# Mutational analysis of a minibinder against a halobacterial transcriptional regulator

A lone tryptophan, the only one in the sequence, sits on a helix of the target, an HTH-type transcriptional regulator from Halobacteria. An 88-residue minibinder was mutated against this protein, with each design built on the running best and compared with it. All structures and changes in binding described here were computed, not measured.

Target sequence: MTTDDSSEDPADGDAAGPEAVERARERVIEAMERSAEIYGLNRSYGRLYGTLFFADDPVSLDELVAESGYAKSTISTAMKDMERLHLVHRRSVPGEGKKAFFEAERDFWTVLQEFLRREVRREIDTMTRALEEAEAALEGVDDERARSDLEKVRDLRRTYERSEQLVGILTGSSVDRLTGLVDRLRRE

Starting binder: SSSSFFSSSSRKKKLKSFLKFNSRPVVEQISELTGDPELARSLEKLVEDFFDNDDFTESDLSDFFEKNGGNPEAAMFALMLYLMRLFL

The predicted pose of the binder on its target:
Amino acid sequence: MTTDDSSEDPADGDAAGPEAVERARERVIEAMERSAEIYGLNRSYGRLYGTLFFADDPVSLDELVAESGYAKSTISTAMKDMERLHLVHRRSVPGEGKKAFFEAERDFWTVLQEFLRREVRREIDTMTRALEEAEAALEGVDDERARSDLEKVRDLRRTYERSEQLVGILTGSSVDRLTGLVDRLRRE
Amino acid sequence: SSSSFFSSSSRKKKLKSFLKFNSRPVVEQISELTGDPELARSLEKLVEDFFDNDDFTESDLSDFFEKNGGNPEAAMFALMLYLMRLFL
């Protein structure tokens, strides 16, 4: 018996179509859960990120509860943590009022760049200020230990200053511009 | 606060795991873009050495950079690992 379907697939696509796609997505999500667990992260982060990764549109908190089965408080905590880590973005959807929706960051280069821009730069700034204070305190002290410490502080401060410049370049640059930077670093 | 997430020893271990976890998709992306299995193996070794090898040094990063730095994405990735070292 032929089907009435004008898009009939000779392979009877139901077995190879939507269920196969869903099974493949579930395998990836399960892999993300295992990876999170292996690296000491909560399994829920892997599953929730994976759910968002495959979603076509931003997903509400209630939809995440329905999809994952995790408690709403668990999901809310995971969304805050992953948002802070630049893995997830909070979105507003027109017509939904103040209801929060979430979307996965799918560009892992962006994740690493935002980590450099926010977290590593903060640490560089903190250390640079401490080293500047130490340098000021050690300057002019007539003591051999102080002069030795001053040189160590200055060397470390220069390292952090160069690291700050590199963060700026890596977080503000395209791949093509980085090729030029790599060539410069090789000649130095 | 966001600072305490990164300052505790337990949170540093979680941060290290998080950064390693997110580094692997980048390595896979670079490997797919280049189609170069030798580069793919070098990148995988670099990640394992950077995060898990106590004997890993800046010389190992420099050696990777010298051998593979002609690939812009690989060079960018190695430089990012170098900076993350300040944090870990």
């Amino acid at each position: 018996m032929t089907t009435d379907d004008s898009s009939e697939d000779p392979a009877d696509g139901d077995a190879a179509g939507p269920e196969a796609v869903e099974r493949a997505r579930e395998r990836v999500i399960e892999a993300m859960e295992r990876s999170a667990e292996i690296y000491g992260l909560n399994r829920s982060y892997g599953r929730l990120y994976g759910t968002l990764f495959f979603a076509d549109d931003p997903v509400s908190l209630d939809e995440l509860v329905a999809e994952s089965g995790y408690a709403k408080s668990t999901i809310s905590t995971a969304m805050k943590d992953m948002e802070r880590l630049h893995l997830v973005h909070r979105r507003s959807v027109p017509g939904e009022g103040k209801k929060a929706f979430f979307e996965a960051e799918r560009d892992f280069w962006t994740v690493l760049q935002e980590f450099l821009r926010r977290e590593v730069r903060r640490e560089i700034d903190t250390m640079t200020r401490a080293l500047e204070e130490a340098e000021a305190a050690l300057e002019g002290v007539d003591d051999e230990r102080a002069r030795s410490d001053l040189e160590k502080v200055r060397d470390l401060r220069r390292t952090y200053e160069r690291s700050e410049q590199l963060v700026g370049i890596l977080t503000g640059s395209s791949v093509d511009r980085l090729t030029g930077l790599v060539d410069r670093l090789r000649r130095e | 606060s966001s600072s305490s997430f990164f300052s505790s020893s337990s949170r540093k271990k979680k941060l290290k795991s998080f950064l390693k976890f997110n580094s692997r998709p980048v390595v896979e992306q670079i490997s797919e873009l280049t189609g170069d299995p030798e580069l793919a193996r070098s990148l995988e070794k670099l990640v394992e050495d950077f995060f898990d090898n106590d004997d890993f040094t800046e010389s190992d990063l420099s050696d990777f950079f010298e051998k593979n730095g002609g690939n812009p994405e690989a060079a960018m990735f190695a430089l990012m690992l170098y900076l993350m070292r300040l944090f870990l």

The starting binder could not be placed reliably on the target.

## 1. Met76Glu

With Met76Glu installed in its fourth helix, the binder was predicted to be inferior. Neither version had a dependable binding mode, so no contact could account for the difference, and the starting sequence remained the running best.

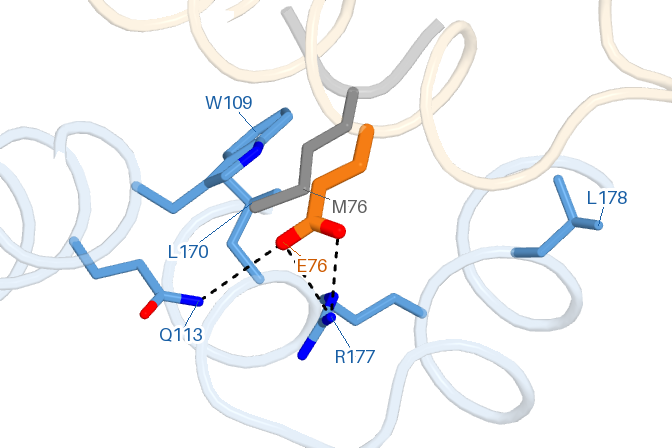
Met76Glu near target Trp109, Leu170 and Leu178, with the old side chain in gray, the new in orange and target residues in blue. Here and below, any dashes link polar atoms that lie close in one sampled model; the text follows the consensus of the predictions, so the two can differ.

## 2. Pro25Leu and Glu66Asp

The binder was altered by Pro25Leu and Glu66Asp, and its predicted grip tightened. A credible complex emerged, with Leu25 in the first helix resting against target Phe108, while Asp66 in the third made no lasting contact. Exchanging proline for leucine may have steadied the helix and added hydrophobic surface, but neither mutation was tested alone. Both were carried forward.

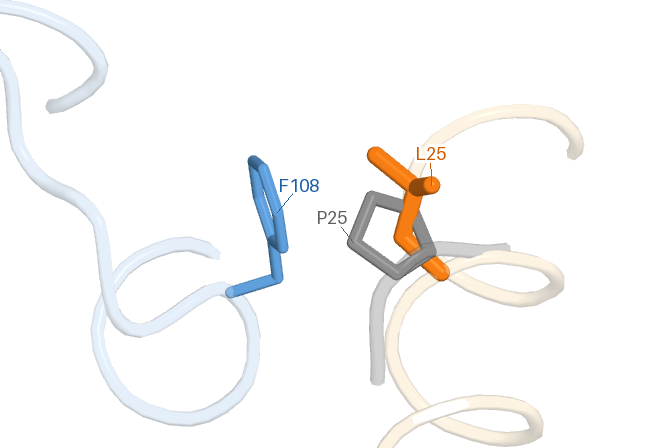
Pro25Leu beside target Phe108.

## 3. Pro72Glu

Relative to the running best, Pro72Glu left the predicted association essentially unchanged. The proline, in the fourth helix, had made no persistent contact, and the glutamate only grazed target Thr179, suggesting a peripheral position in this complex. Proline was retained.

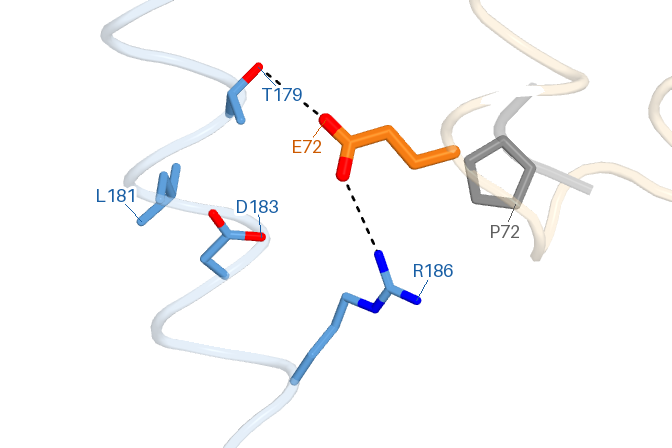
Pro72Glu near target Thr179 and Asp183.

## 4. Arg24Leu

The computed verdict on Arg24Leu was beneficial. The first helix gave up a hydrogen bond from arginine to target Tyr39, and leucine formed no stable contact in its place. In the fourth helix, however, binder Leu83 and Met84 now met target Leu116 and Phe115, respectively, so the benefit may have been indirect. This design became the running best.

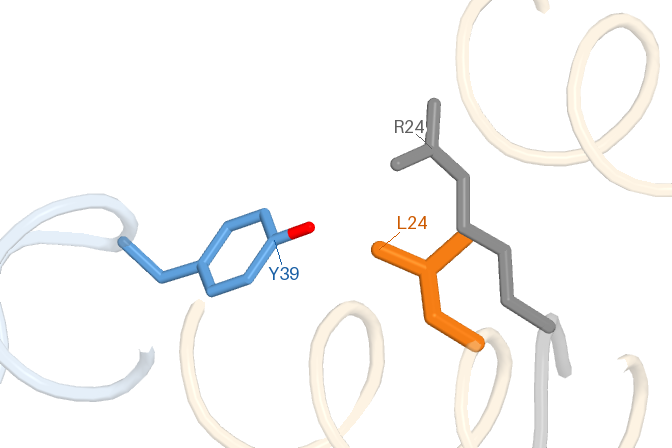
Arg24Leu beside target Tyr39.

## 5. Met76Gln

Carrying Met76Gln, the binder was predicted to bind far worse than the running best. Methionine had lain among target Trp109, Leu170 and Leu178; glutamine reached only Trp109 and Leu178, and binder Phe87 slipped from target Phe115 and Glu119 toward Val120. A polar amide was probably costly in such nonpolar surroundings, and it was rejected.

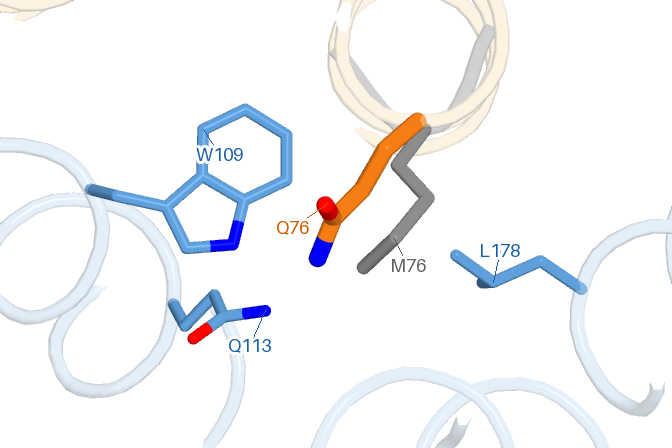
Met76Gln with target Trp109, Gln113 and Leu178, the old binder laid onto the new pose.

## 6. Phe65Tyr

With Phe65Tyr installed in the third helix, the modelled binder proved inferior. Tyrosine touched target Val182, whereas phenylalanine had no regular partner. Other contacts appeared too, but binder Met84 and Phe87 both left target Phe115. That loss may have outweighed the gains, and phenylalanine stayed.

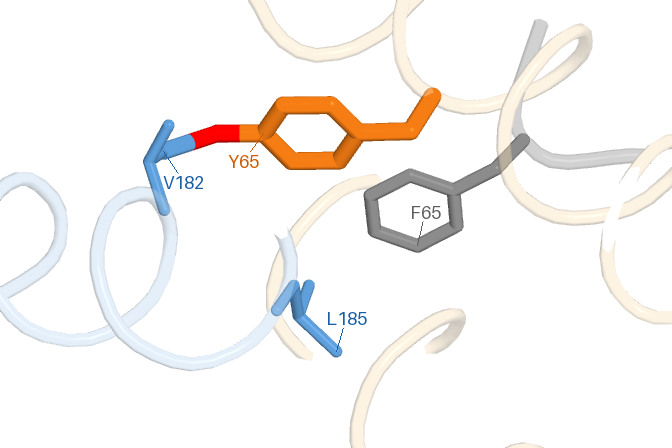
Phe65Tyr near target Val182 and Leu185.

## 7. Val26Pro

The binder was altered by Val26Pro, which greatly loosened its predicted grip. Valine had nestled against target Phe108, Trp109 and Leu112, and with proline no reliable complex was found. Lacking a backbone amide hydrogen, proline plausibly distorted the first helix just where it met this hydrophobic patch. It was not kept.

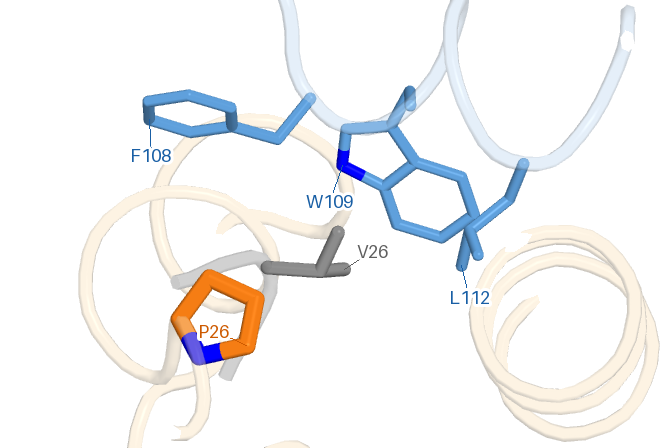
Val26Pro with target Phe108, Trp109 and Leu112, the variant laid onto the earlier design's pose.

## 8. Leu19Phe and Leu24Ile

Relative to the running best, Leu19Phe with Leu24Ile severely weakened the predicted association. Binder Leu19 had leaned on target Phe115, Leu24 had no consistent partner, and the double mutant lacked a well-defined placement. The larger ring might have crowded the interface, or β-branched isoleucine might have strained the first helix. The two could not be distinguished, and both were dropped.

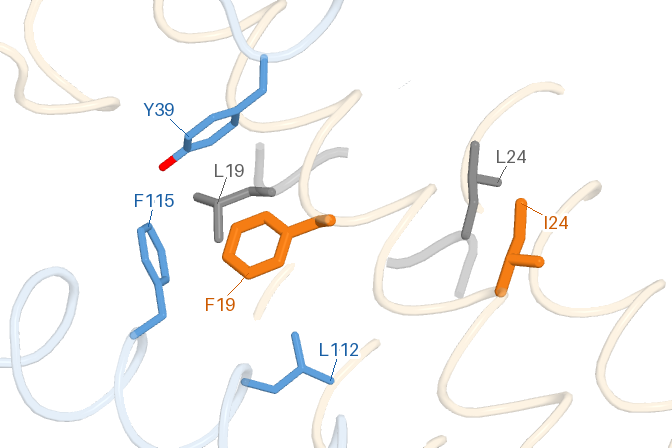
Leu19Phe and Leu24Ile with target Tyr39, Leu112 and Phe115.

## 9. Ser17Glu

The computed verdict on Ser17Glu, also in the first helix, was strongly detrimental. Both side chains contacted target Tyr39, but binder Asn22 lost its hydrogen bond to the backbone of target Phe108, and binder Met84 left target Phe115. Binder Arg11 gained a salt bridge to target Glu119 while approaching the like-charged Arg122. The longer, charged residue may have displaced the helix, and serine was retained.

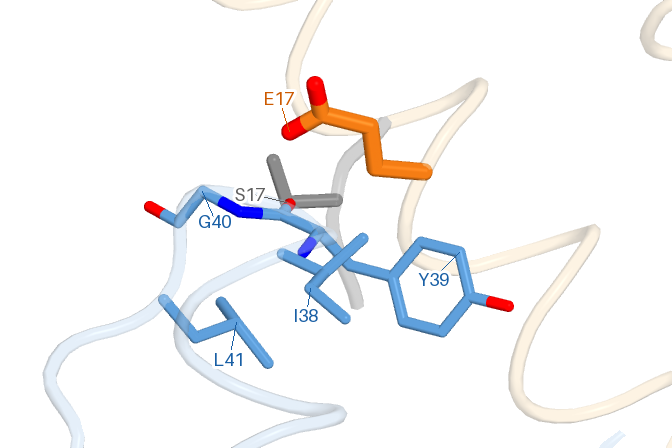
Ser17Glu beside target Tyr39, Gly40 and Leu41.

## 10. Phe77Ser

Carrying Phe77Ser, the binder was expected to bind much worse than the running best. The ring had projected from the fourth helix onto target Trp109 and Leu112, and without it the binding mode became uncertain. A small, polar serine presumably could not cover that surface, and the design was discarded.

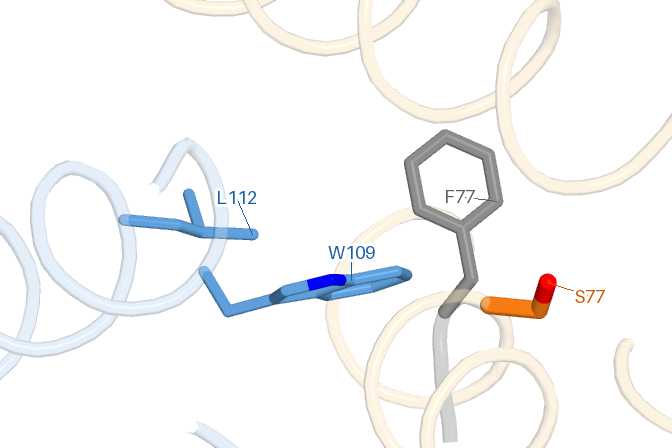
Phe77Ser with target Trp109 and Leu112.

## 11. Asn22Leu and Val26Lys

With Asn22Leu and Val26Lys installed, the binder was predicted to be far inferior and could no longer be positioned with confidence. Binder Asn22 had hydrogen-bonded to the backbone of target Phe108 and touched Phe108 and Val111. Leucine's side chain could not make that bond, while lysine brought a charge to valine's hydrophobic patch. Either could have been responsible, and neither was adopted.

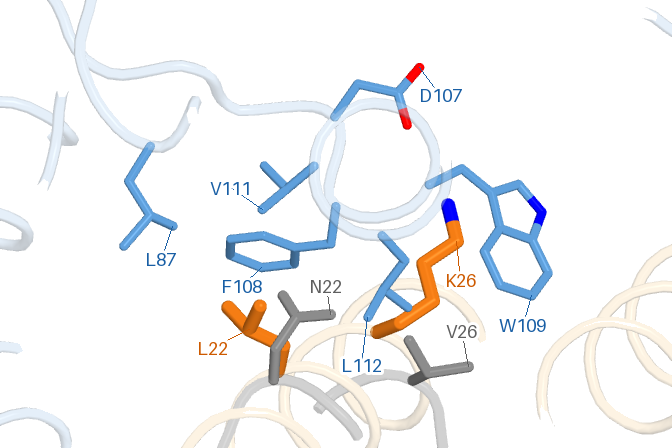
Asn22Leu and Val26Lys with target Phe108, Trp109, Val111 and Leu112.

## 12. Asn22Asp and Pro72Arg

The binder was altered by Asn22Asp and Pro72Arg, and its modelled grip loosened sharply, leaving no trustworthy complex. Aspartate preserved asparagine's shape but introduced a charge and lacked its hydrogen-bond donor. Arginine replaced a proline that by now touched target Val182. Their separate effects were unresolved, and the running best stood.

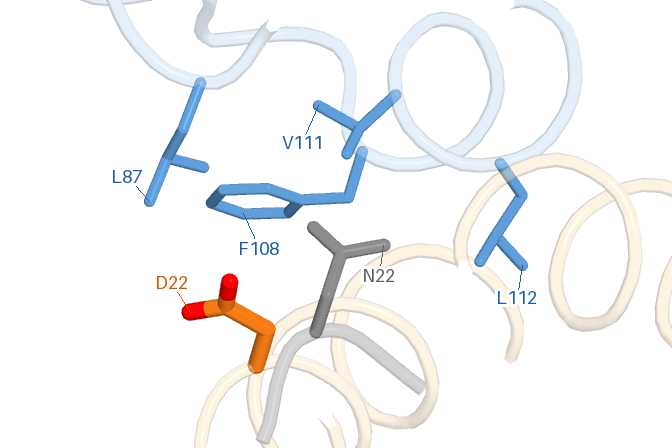
Asn22Asp with target Leu87, Phe108 and Val111, the variant laid onto the earlier design's pose.

## 13. Met76Glu in a later background

Relative to the running best, Met76Glu markedly weakened the predicted association. Glutamate kept methionine's contacts with target Trp109, Leu170 and Leu178, but binder Met80 and Leu83 left target Leu116, and binder Asn22 lost its hydrogen bond. Together with the glutamine result, this suggested that the pocket required nonpolar character as well as reach. Methionine was kept.

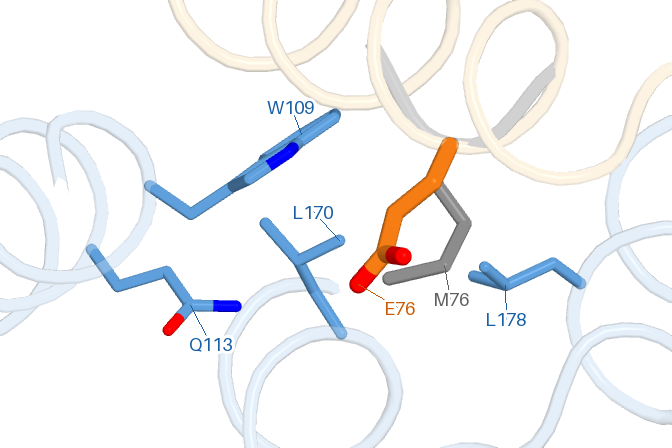
Met76Glu with target Trp109, Leu170 and Leu178, the old binder laid onto the new pose.

## 14. Leu24Met

The computed verdict on Leu24Met was strongly beneficial. Methionine lay against target Tyr39, which leucine had not steadily engaged, probably because a longer, flexible thioether could settle on the ring. Binder Phe5, Phe18 and Phe21 also gained contacts with target Arg84, Asp81 and Met32, respectively. Although binder Val26 left target Leu112 and binder Gln29 left target Phe108, this design became the running best.

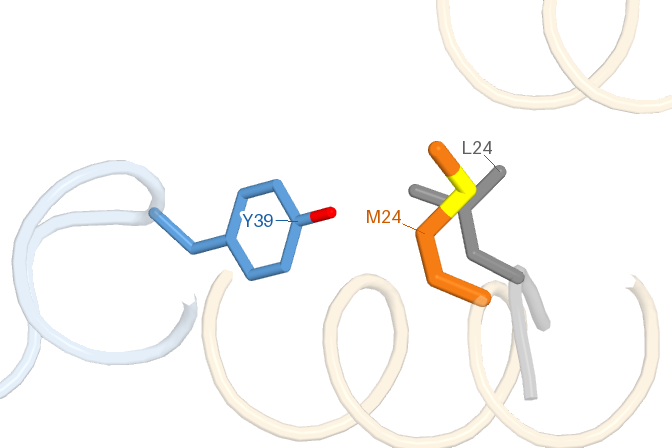
Leu24Met beside target Tyr39.

## 15. Ala78Val

Carrying Ala78Val, the binder was predicted to bind far worse than the running best. Neither residue engaged the target, so direct contacts offered no explanation. Binder Phe5 and Lys14 nevertheless parted from target Arg84 and Tyr45, respectively. The branched valine may have disturbed the fourth helix or the binder's own packing, and alanine was retained.

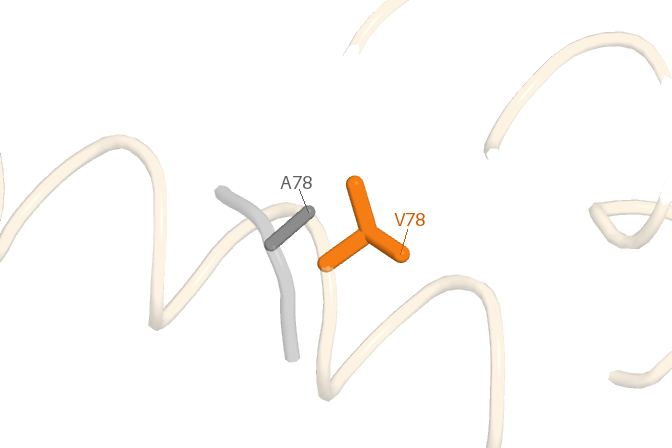
Ala78Val, with no target residue close enough to be drawn.

## 16. Asn22Leu

With Asn22Leu installed alone, the binder was again predicted to be much inferior. Asparagine had touched target Leu87 and Val111 and hydrogen-bonded to the Phe108 backbone. Leucine contacted target Phe108, Val111 and Leu112 without that bond, and the binder shifted, losing its Phe5 and Lys14 contacts. The hydrogen bond therefore appeared to help hold the first helix in register, and asparagine stayed.

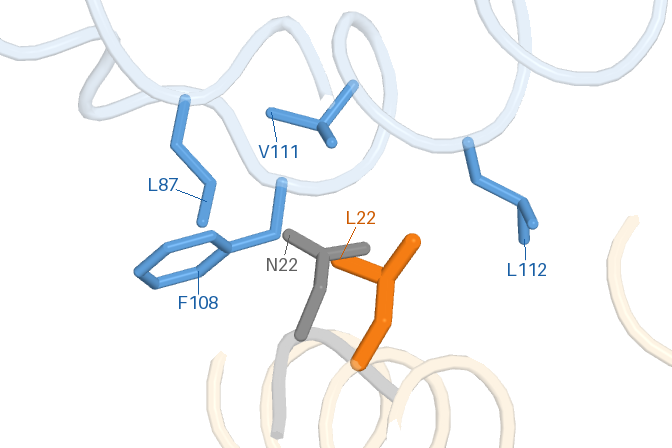
Asn22Leu with target Leu87, Phe108, Val111 and Leu112.

## 17. Pro72Asn

The binder was altered by Pro72Asn, and its predicted grip loosened. Proline now rested on target Thr179 and Asp183, whereas asparagine only brushed Thr179; binder Phe21 also left target Met32. The position had tolerated glutamate when it made no contact, so proline may have become useful only as the interface changed. The mutation was rejected.

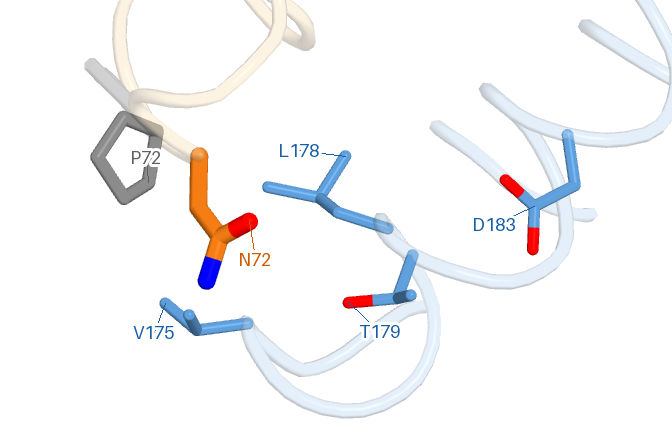
Pro72Asn near target Thr179 and Asp183.

## 18. Phe5Glu

Relative to the running best, Phe5Glu greatly weakened the predicted association. Phenylalanine, in the N-terminal loop, had lain against target Arg84, but glutamate found no lasting partner despite its complementary charge. Binder Phe6 also left target Leu85, and binder Phe21 left target Met32 and Tyr49. Aromatic packing apparently secured this loop better than charge could, and phenylalanine was kept.

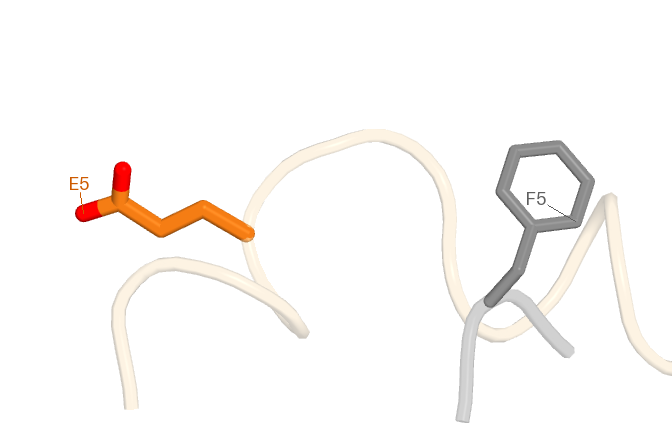
Phe5Glu, the old binder laid onto the new pose, with no target residue close enough to be drawn.

## What the predictions favored

Design 14 was the best overall. It differed from the start by Arg24Met, Pro25Leu and Glu66Asp, had a confidently modelled interface, and was predicted to bind far better.

Final binder: SSSSFFSSSSRKKKLKSFLKFNSMLVVEQISELTGDPELARSLEKLVEDFFDNDDFTESDLSDFFDKNGGNPEAAMFALMLYLMRLFL

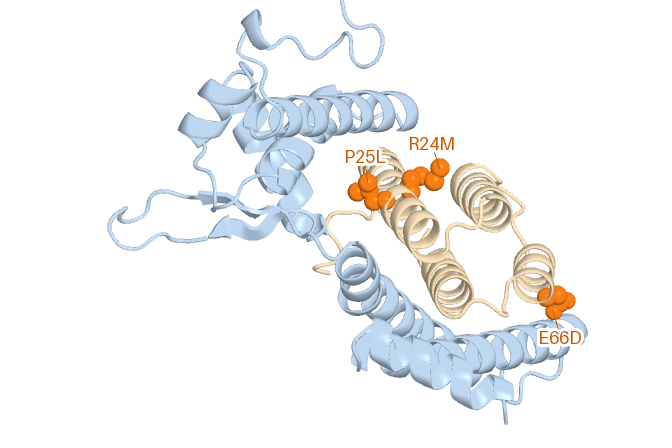
The final complex, with the target in pale blue, the binder in pale orange and side chains that differ from the start as orange spheres.

The predictions favored two largely hydrophobic helical faces converging on target Phe108, Trp109 and Leu112. In the binder's fourth helix, this meant a long nonpolar methionine at 76 and a large hydrophobic residue such as phenylalanine at 77. Binder Met80, Leu83, Met84, Leu86 and Phe87 extended that surface, although none was varied.

In the binder's first helix, the preferred residues were valine at 26, methionine at 24 against target Tyr39, a small serine at 17, and asparagine at 22 to bond with the target backbone. Leu25 covered target Phe108, though its benefit was never separated from that of Asp66, and the untested Phe18 and Phe21 made broad contacts around target Tyr45 and Tyr39. At the margins, the models preferred an aromatic residue at binder position 5 against target Arg84 and, in the final interface, proline at 72.

The predictions argued against polar or charged side chains at binder positions 76 and 77, glutamate at 5 or 17, proline at 26 and leucine at 22. They also disfavored modest enlargements at 65 and 78, where the original residues made no steady contact with the target.